The target is an ABM domain-containing protein from Shewanella.

Target sequence: MKITVFAQIKAHSGQSDALFNILKQLVSDTHTEAGCVEYTLHRSLDNANHFWMYEVWQSQAALDAHMASHHFNAFVVASEALVEKVEIHKSYAC

Starting minibinder sequence: SMSLEGRIEFARRELRRLARIMFLSLIFGAAHYGIDISEEEIREIVEEVYRKALEKAVRRIREQ

Predicted complex (target, then binder):
């Protein structure tokens, strides 16, 4: 079953351009994963510090592989001081 | 060479950095694996880990 993820990531004030660059790299790396159906970065029109990632994964196993990947864990390390808040919601298309 | 206070400040900064990494890893992990633990619970646990680690590091630095 495909898994849809809506992730909201908010940068600290003054850090949004740095976070944006790191998120772009994450998008590029994530598209190399065989289990990645969709991985699209969105930036809020209302607040340039707010981002959304729209993700679709072939299965829970594909999402598990993403979480274990070097590029995802590198993203966590690179962004640790830049991120103020994260909200993540898993769903399925019905 | 760093002073005593410099060594303590270095340890504090690096432990806080590791705590932020741990916090984000747990937030992403709990959400993605469907682990039923709240952000507030994760924050409390990570803060306690940081505090205990720093206390031990400072004690060891002062004993040198």
């Amino acid at each position: 079953m495909k898994i849809t993820v809506f992730a909201q990531i908010k940068a600290h004030s003054g850090q949004s351009d740095a976070l944006f660059n790191i998120l772009k790299q994450l998008v590029s790396d994530t598209h190399t994963e065989a289990g990645c159906v969709e991985y699209t970065l969105h930036r809020s029109l209302d607040n340039a510090n707010h981002f959304w990632m729209y993700e679709v994964w072939q299965s829970q196993a594909a999402l598990d592989a993403h979480m274990a990947s070097h590029h995802f864990n590198a993203f966590v390390v690179a962004s640790e001081a830049l991120v103020e808040k994260v909200e993540i919601h898993k769903s399925y298309a019905c | 060479s760093m002073s005593l206070e410099g060594r303590i400040e270095f340890a504090r900064r690096e432990l806080r950095r590791l705590a932020r990494i741990m916090f984000l890893s747990l937030i992403f992990g709990a959400a993605h694996y469907g682990i039923d633990i709240s952000e507030e619970e994760i924050r409390e646990i990570v803060e306690e880990v940081y505090r205990k680690a720093l206390e031990k590091a400072v004690r060891r630095i002062r004993e040198q």

All structures and binding effects described here are predicted by computation rather than measured in a laboratory.

How would S25M change the binder's engagement with the target?

Prediction: It strengthens engagement. S25, on the binder's first helix, only grazes target V76. The longer methionine rests against both V76 and N73, probably burying more surface. Binder H32 also gains a hydrogen bond to target D64 while losing contact with I88. This mutant becomes the template, the best design so far, on which further edits are made.

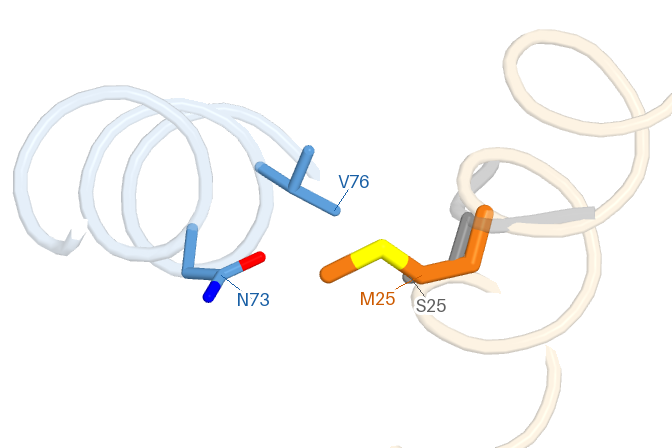
S25M beside target N73 and V76, with the old side chain gray, the new one orange and target residues blue. Each close-up shows one of several predicted models, with close polar atoms joined by dashes; only those that persist from model to model count as bonds in the text.

Does R43K improve binding to the target?

Prediction: No, it's roughly neutral. R43, on the binder's second helix, just brushes target E84, and lysine makes no lasting contact. There seems to be little to lose, and the template keeps R43.

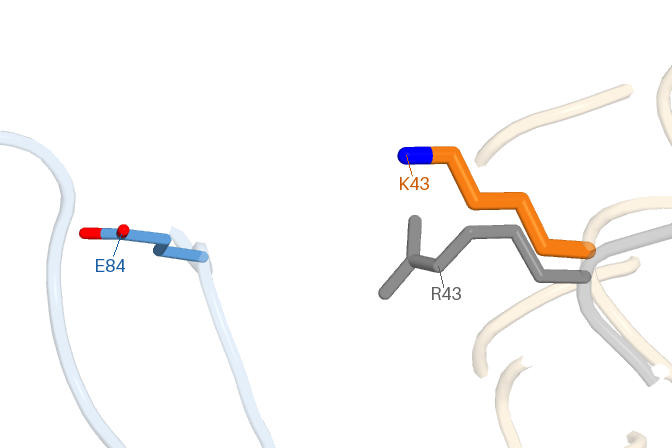
R43K near target E84.

Does I21K+H32L favour or disfavour binding to the target?

Prediction: It strongly disfavours binding. In the template, binder I21 lies against target V77 and E80, while binder H32 meets target L63, D64 and M67. The mutant cannot be placed reliably on the target. Putting a charge beside V77 or removing the hydrogen bond to D64 could be responsible, but the effects cannot be separated. Neither edit is kept.

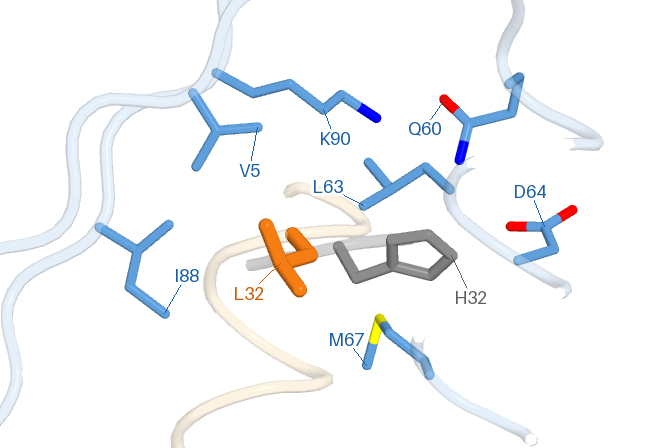
H32L among target V5, Q60, L63, D64, M67, I88 and K90.

How would L24Y alter engagement with the target?

Prediction: It weakens engagement. Binder L24, on the first helix, nestles among target V76, E80 and V83. Tyrosine reaches V86 and hydrogen-bonds to the V83 backbone, but gives up V76 and E80. Binder R20 and I27 also lose touch with target A81 and V86, respectively. The ring is probably too bulky for this spot, and L24 stays.

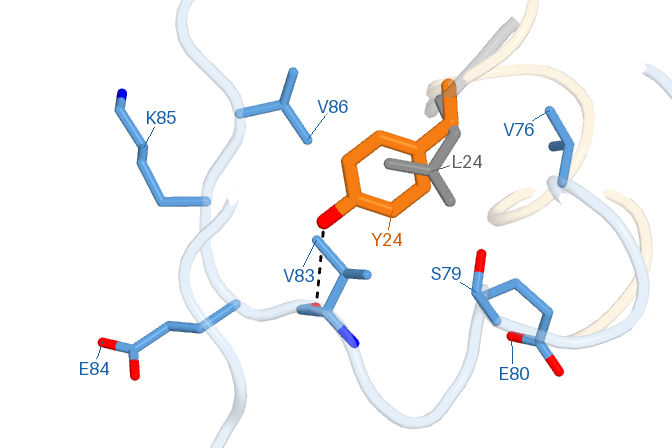
L24Y with target V76, E80, V83, V86 and their neighbours.

Does R17Y improve binding?

Prediction: No, it makes binding much worse. R17, on the binder's first helix, forms a salt bridge with target E80, which uncharged tyrosine cannot do. No dependable bound arrangement emerges for the mutant, suggesting that this charge pair helps anchor the helix. The template retains R17.

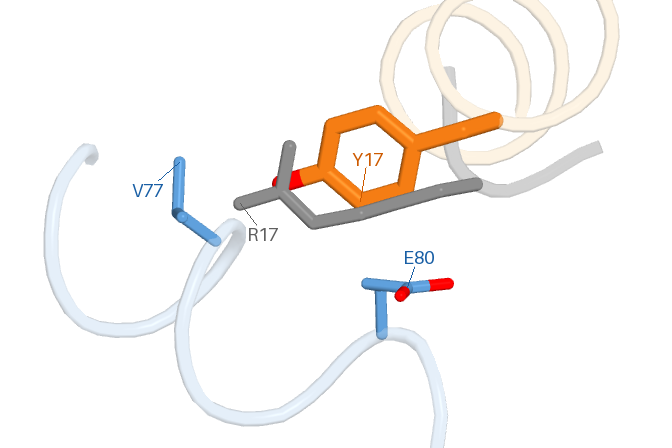
R17Y beside target V77 and E80.

Would H32Y favour or disfavour binding?

Prediction: It favours binding. On the first helix, tyrosine keeps histidine's contacts with target L63 and M67 and adds V5, H66, F72 and I88. The hydrogen bond to D64 goes, but the binder backbone here now bonds to target Q60 as well as K90. Filling this largely hydrophobic pocket appears to outweigh the losses, which include binder M25 leaving target N73 and binder F28 leaving target V76. H32Y joins the template.

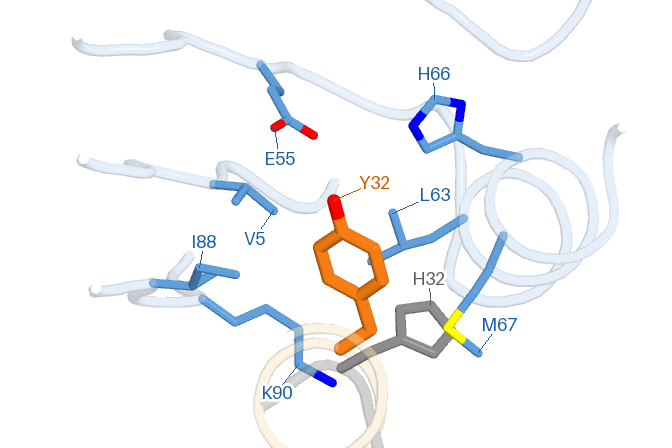
H32Y among target V5, E55, L63, H66, M67, I88 and K90.

What would G29L do to engagement with the target?

Prediction: It leaves engagement essentially unchanged. Binder G29, on the first helix, skims target M67. Leucine makes fuller contact there, and binder F28 regains target V76, yet the added packing brings no clear benefit. The template keeps G29.

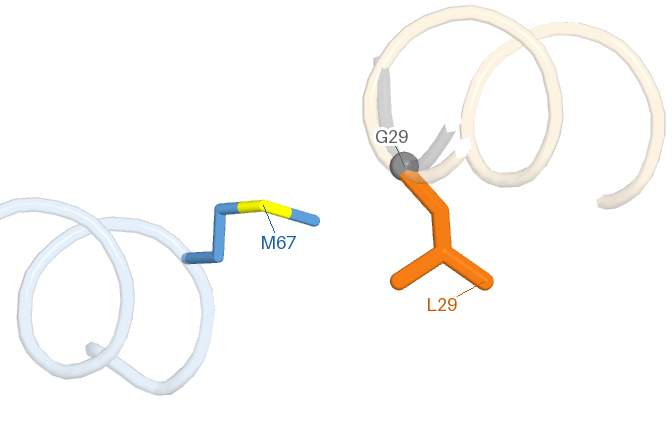
G29L next to target M67.

Is binding improved by Y33K?

Prediction: Yes. Binder Y33, on the first helix, leans on target D64 and M67. Lysine still lies along M67 and also forms a salt bridge with D64, so a positive charge probably suits this acidic neighbour better than a ring does. Binder M25 recovers target N73 as well. Y33K is carried forward.

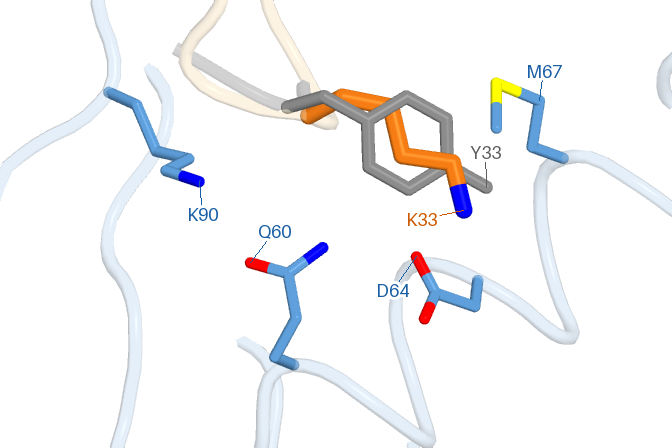
Y33K with target Q60, D64, M67 and K90.

Does E39G work for or against binding?

Prediction: It does neither. Glycine removes the salt bridge between E39, on the binder's second helix, and target K85, and binder M25 slips away from target N73. This charge pair appears dispensable, but with nothing gained the template stays as it is.

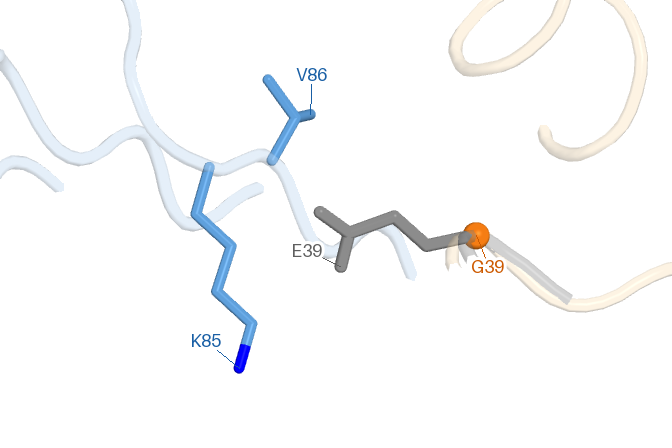
E39G near target K85 and V86.

How would L24N+F28L change engagement with the target?

Prediction: It weakens engagement greatly. Binder L24 covers target V76, E80 and V83, and F28, a helical turn away, sits against target F72, F75, V86 and I88. The mutant yields no trustworthy complex. A polar asparagine and a smaller leucine plausibly leave this hydrophobic surface poorly covered, though each edit's share is unknown. Both are dropped.

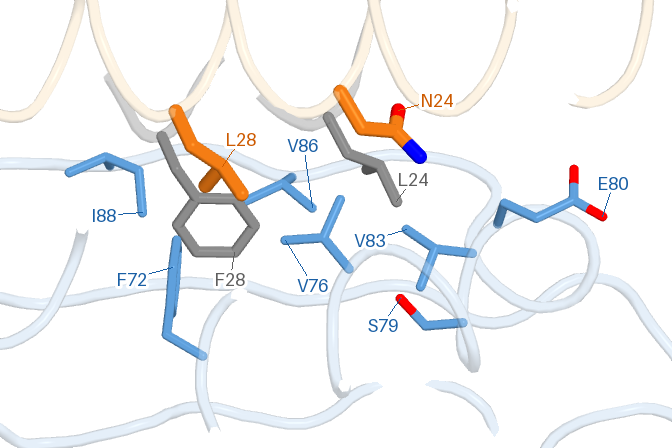
L24N+F28L facing target F72, V76, S79, E80, V83, V86 and I88.

Does Y32W improve binding to the target?

Prediction: No, it makes binding worse. In the current template, binder Y32 touches target V5 and hydrogen-bonds to E55. Tryptophan loses both interactions while keeping L63, H66, M67 and F72, and binder K33 parts from target M67. The broader ring, lacking a hydroxyl, apparently matches the pocket less well. Y32 stays.

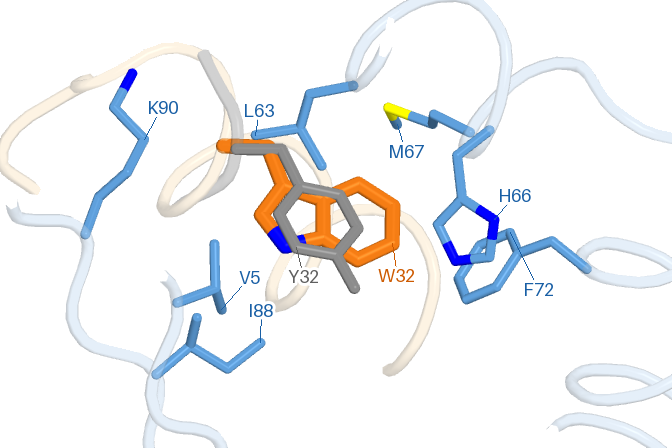
Y32W among target V5, L63, H66, M67, F72, I88 and K90.

Is binding favoured or disfavoured by I21W+M25L?

Prediction: It is strongly disfavoured. Binder position 21 shifts its contact from target E80 to V77, while position 25 keeps target V76 but loses N73. A bulky tryptophan might disturb the seating of the first helix, but these modest changes neither explain so large a loss nor single out one edit. The template is unchanged.

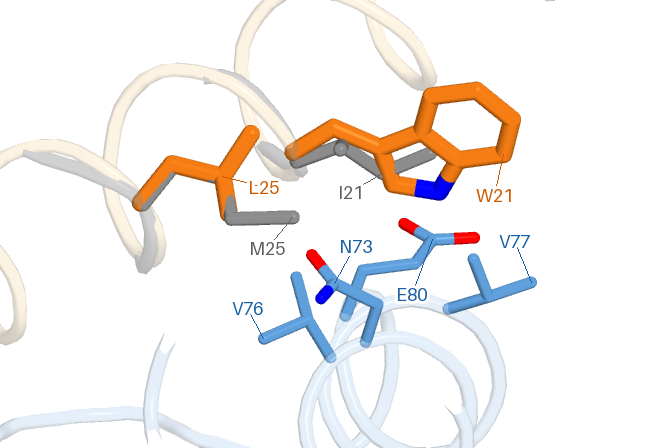
I21W+M25L beside target N73, V76, V77 and E80.

How would F23Y+A31G affect the binder's engagement?

Prediction: It strengthens engagement. Binder F23, on the first helix, has no persistent contact, whereas tyrosine hydrogen-bonds to the backbone of target V86. Glycine at binder position 31 gives up most of alanine's contact with target I88, while binder Y32 settles against target I88 and E55. The binder's E39 salt bridge and M25's contact with target N73 are lost. The new hydrogen bond, extra room for Y32, or both may explain the gain, and both edits enter the template.

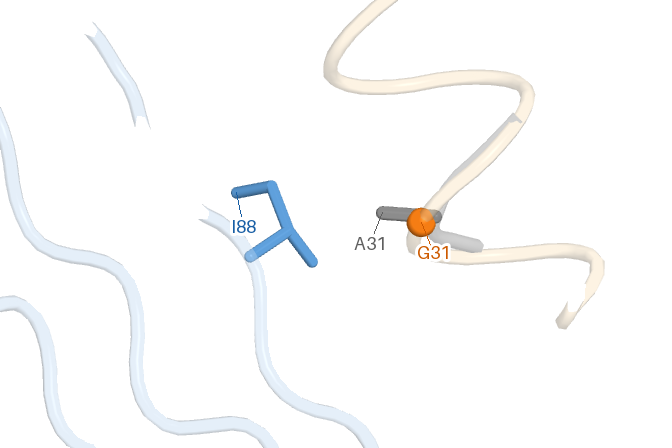
A31G next to target I88.

Does Y32I make binding better?

Prediction: No, it makes binding worse. Isoleucine preserves the backbone hydrogen bonds, but its side chain reaches only target L63 and M67, and binder K33 loses its contact with M67. The short, branched residue probably leaves much of the pocket empty. The template keeps Y32.

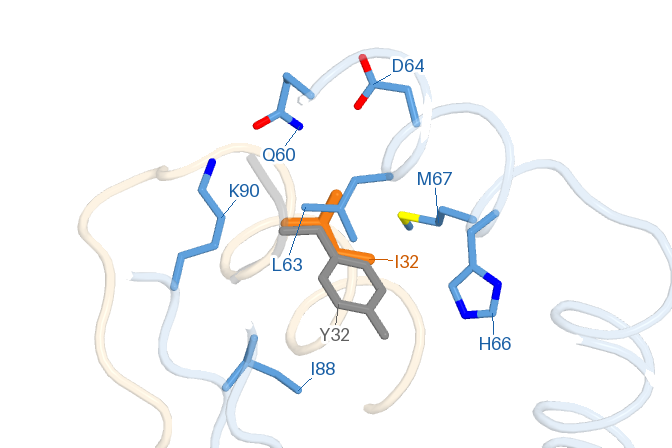
Y32I with target Q60, L63, D64, H66, M67, I88 and K90.

Does Y32L favour or disfavour binding?

Prediction: It disfavours binding. Leucine retains target V5, L63, M67 and I88, but loses H66, F72 and the hydrogen bond to E55. Taken with histidine, tryptophan and isoleucine, this suggests that the pocket prefers tyrosine's combination of shape, reach and polar tip. The edit is discarded.

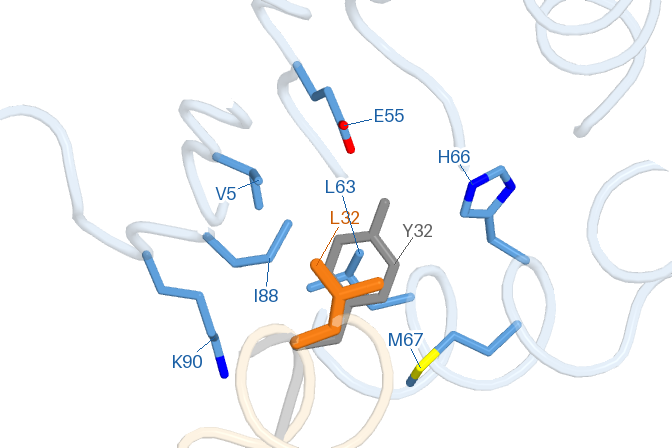
Y32L among target V5, E55, L63, H66, M67, I88 and K90.

How would G29A change engagement with the target?

Prediction: It leaves engagement about the same. Alanine, like glycine, hardly reaches target M67, although binder Y23 picks up a contact with target K85. Since leucine is also neutral here, the position seems tolerant. G29 remains.

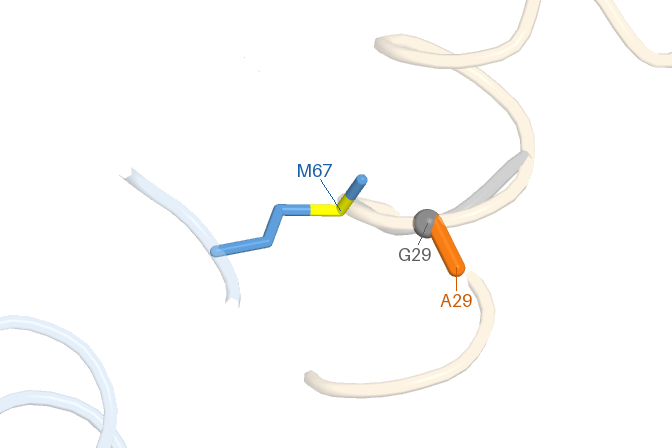
G29A beside target M67.

Does E39S+K56E improve binding to the target?

Prediction: No, it's roughly neutral. Both edits lie on the binder's second helix. Serine trades E39's contact with target K85 for a hydrogen bond to the V86 backbone, apparently an even exchange, and binder position 56 has no stable contact before or after. Neither edit is kept.

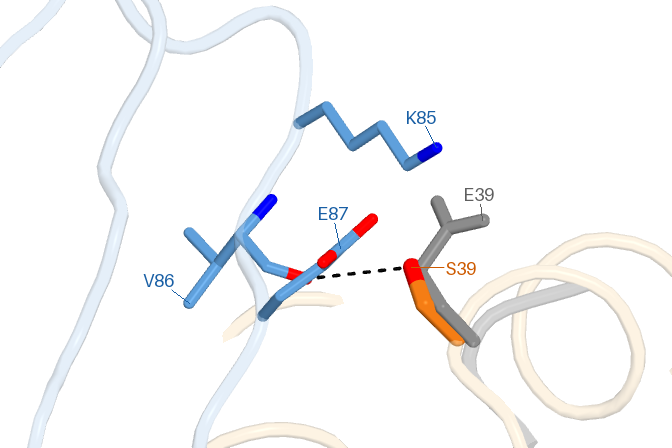
E39S near target K85, V86 and E87.

The best design overall carries F23Y+S25M+A31G+H32Y+Y33K and is predicted to bind far better than the starting minibinder.

Final sequence: SMSLEGRIEFARRELRRLARIMYLMLIFGAGYKGIDISEEEIREIVEEVYRKALEKAVRRIREQ

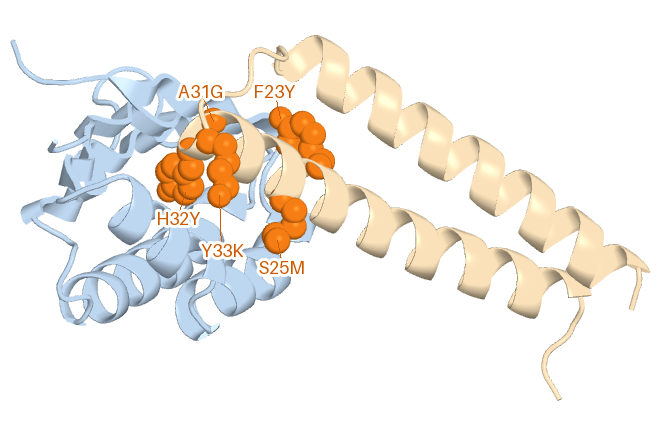
The whole final complex, with the target pale blue, the binder pale orange and the side chains that differ from the start as orange spheres.

The predictions favour a binder whose first helix carries the interface, with a hydrophobic centre flanked by positive charges. Binder L24 and F28, supported by I21, M25 and I27, cover the target surface around F72, V76, E80, V86 and I88. On either side, binder R17 pairs with target E80 and binder K33 with target D64. Binder position 32 does best with tyrosine, which fills the target pocket lined by V5, L63, H66 and M67 and hydrogen-bonds to E55. Binder Y23 and G31 are favoured as a pair.

The predictions argue against replacing binder R17 or L24 with tyrosine, or Y32 with an aliphatic residue or a larger ring. On the evidence of paired edits only, they also discourage charge or bulk at position 21 and a smaller, more polar face at 24 and 28. Binder positions 29, 39, 43 and 56 tolerate the edits tried, with little expected gain.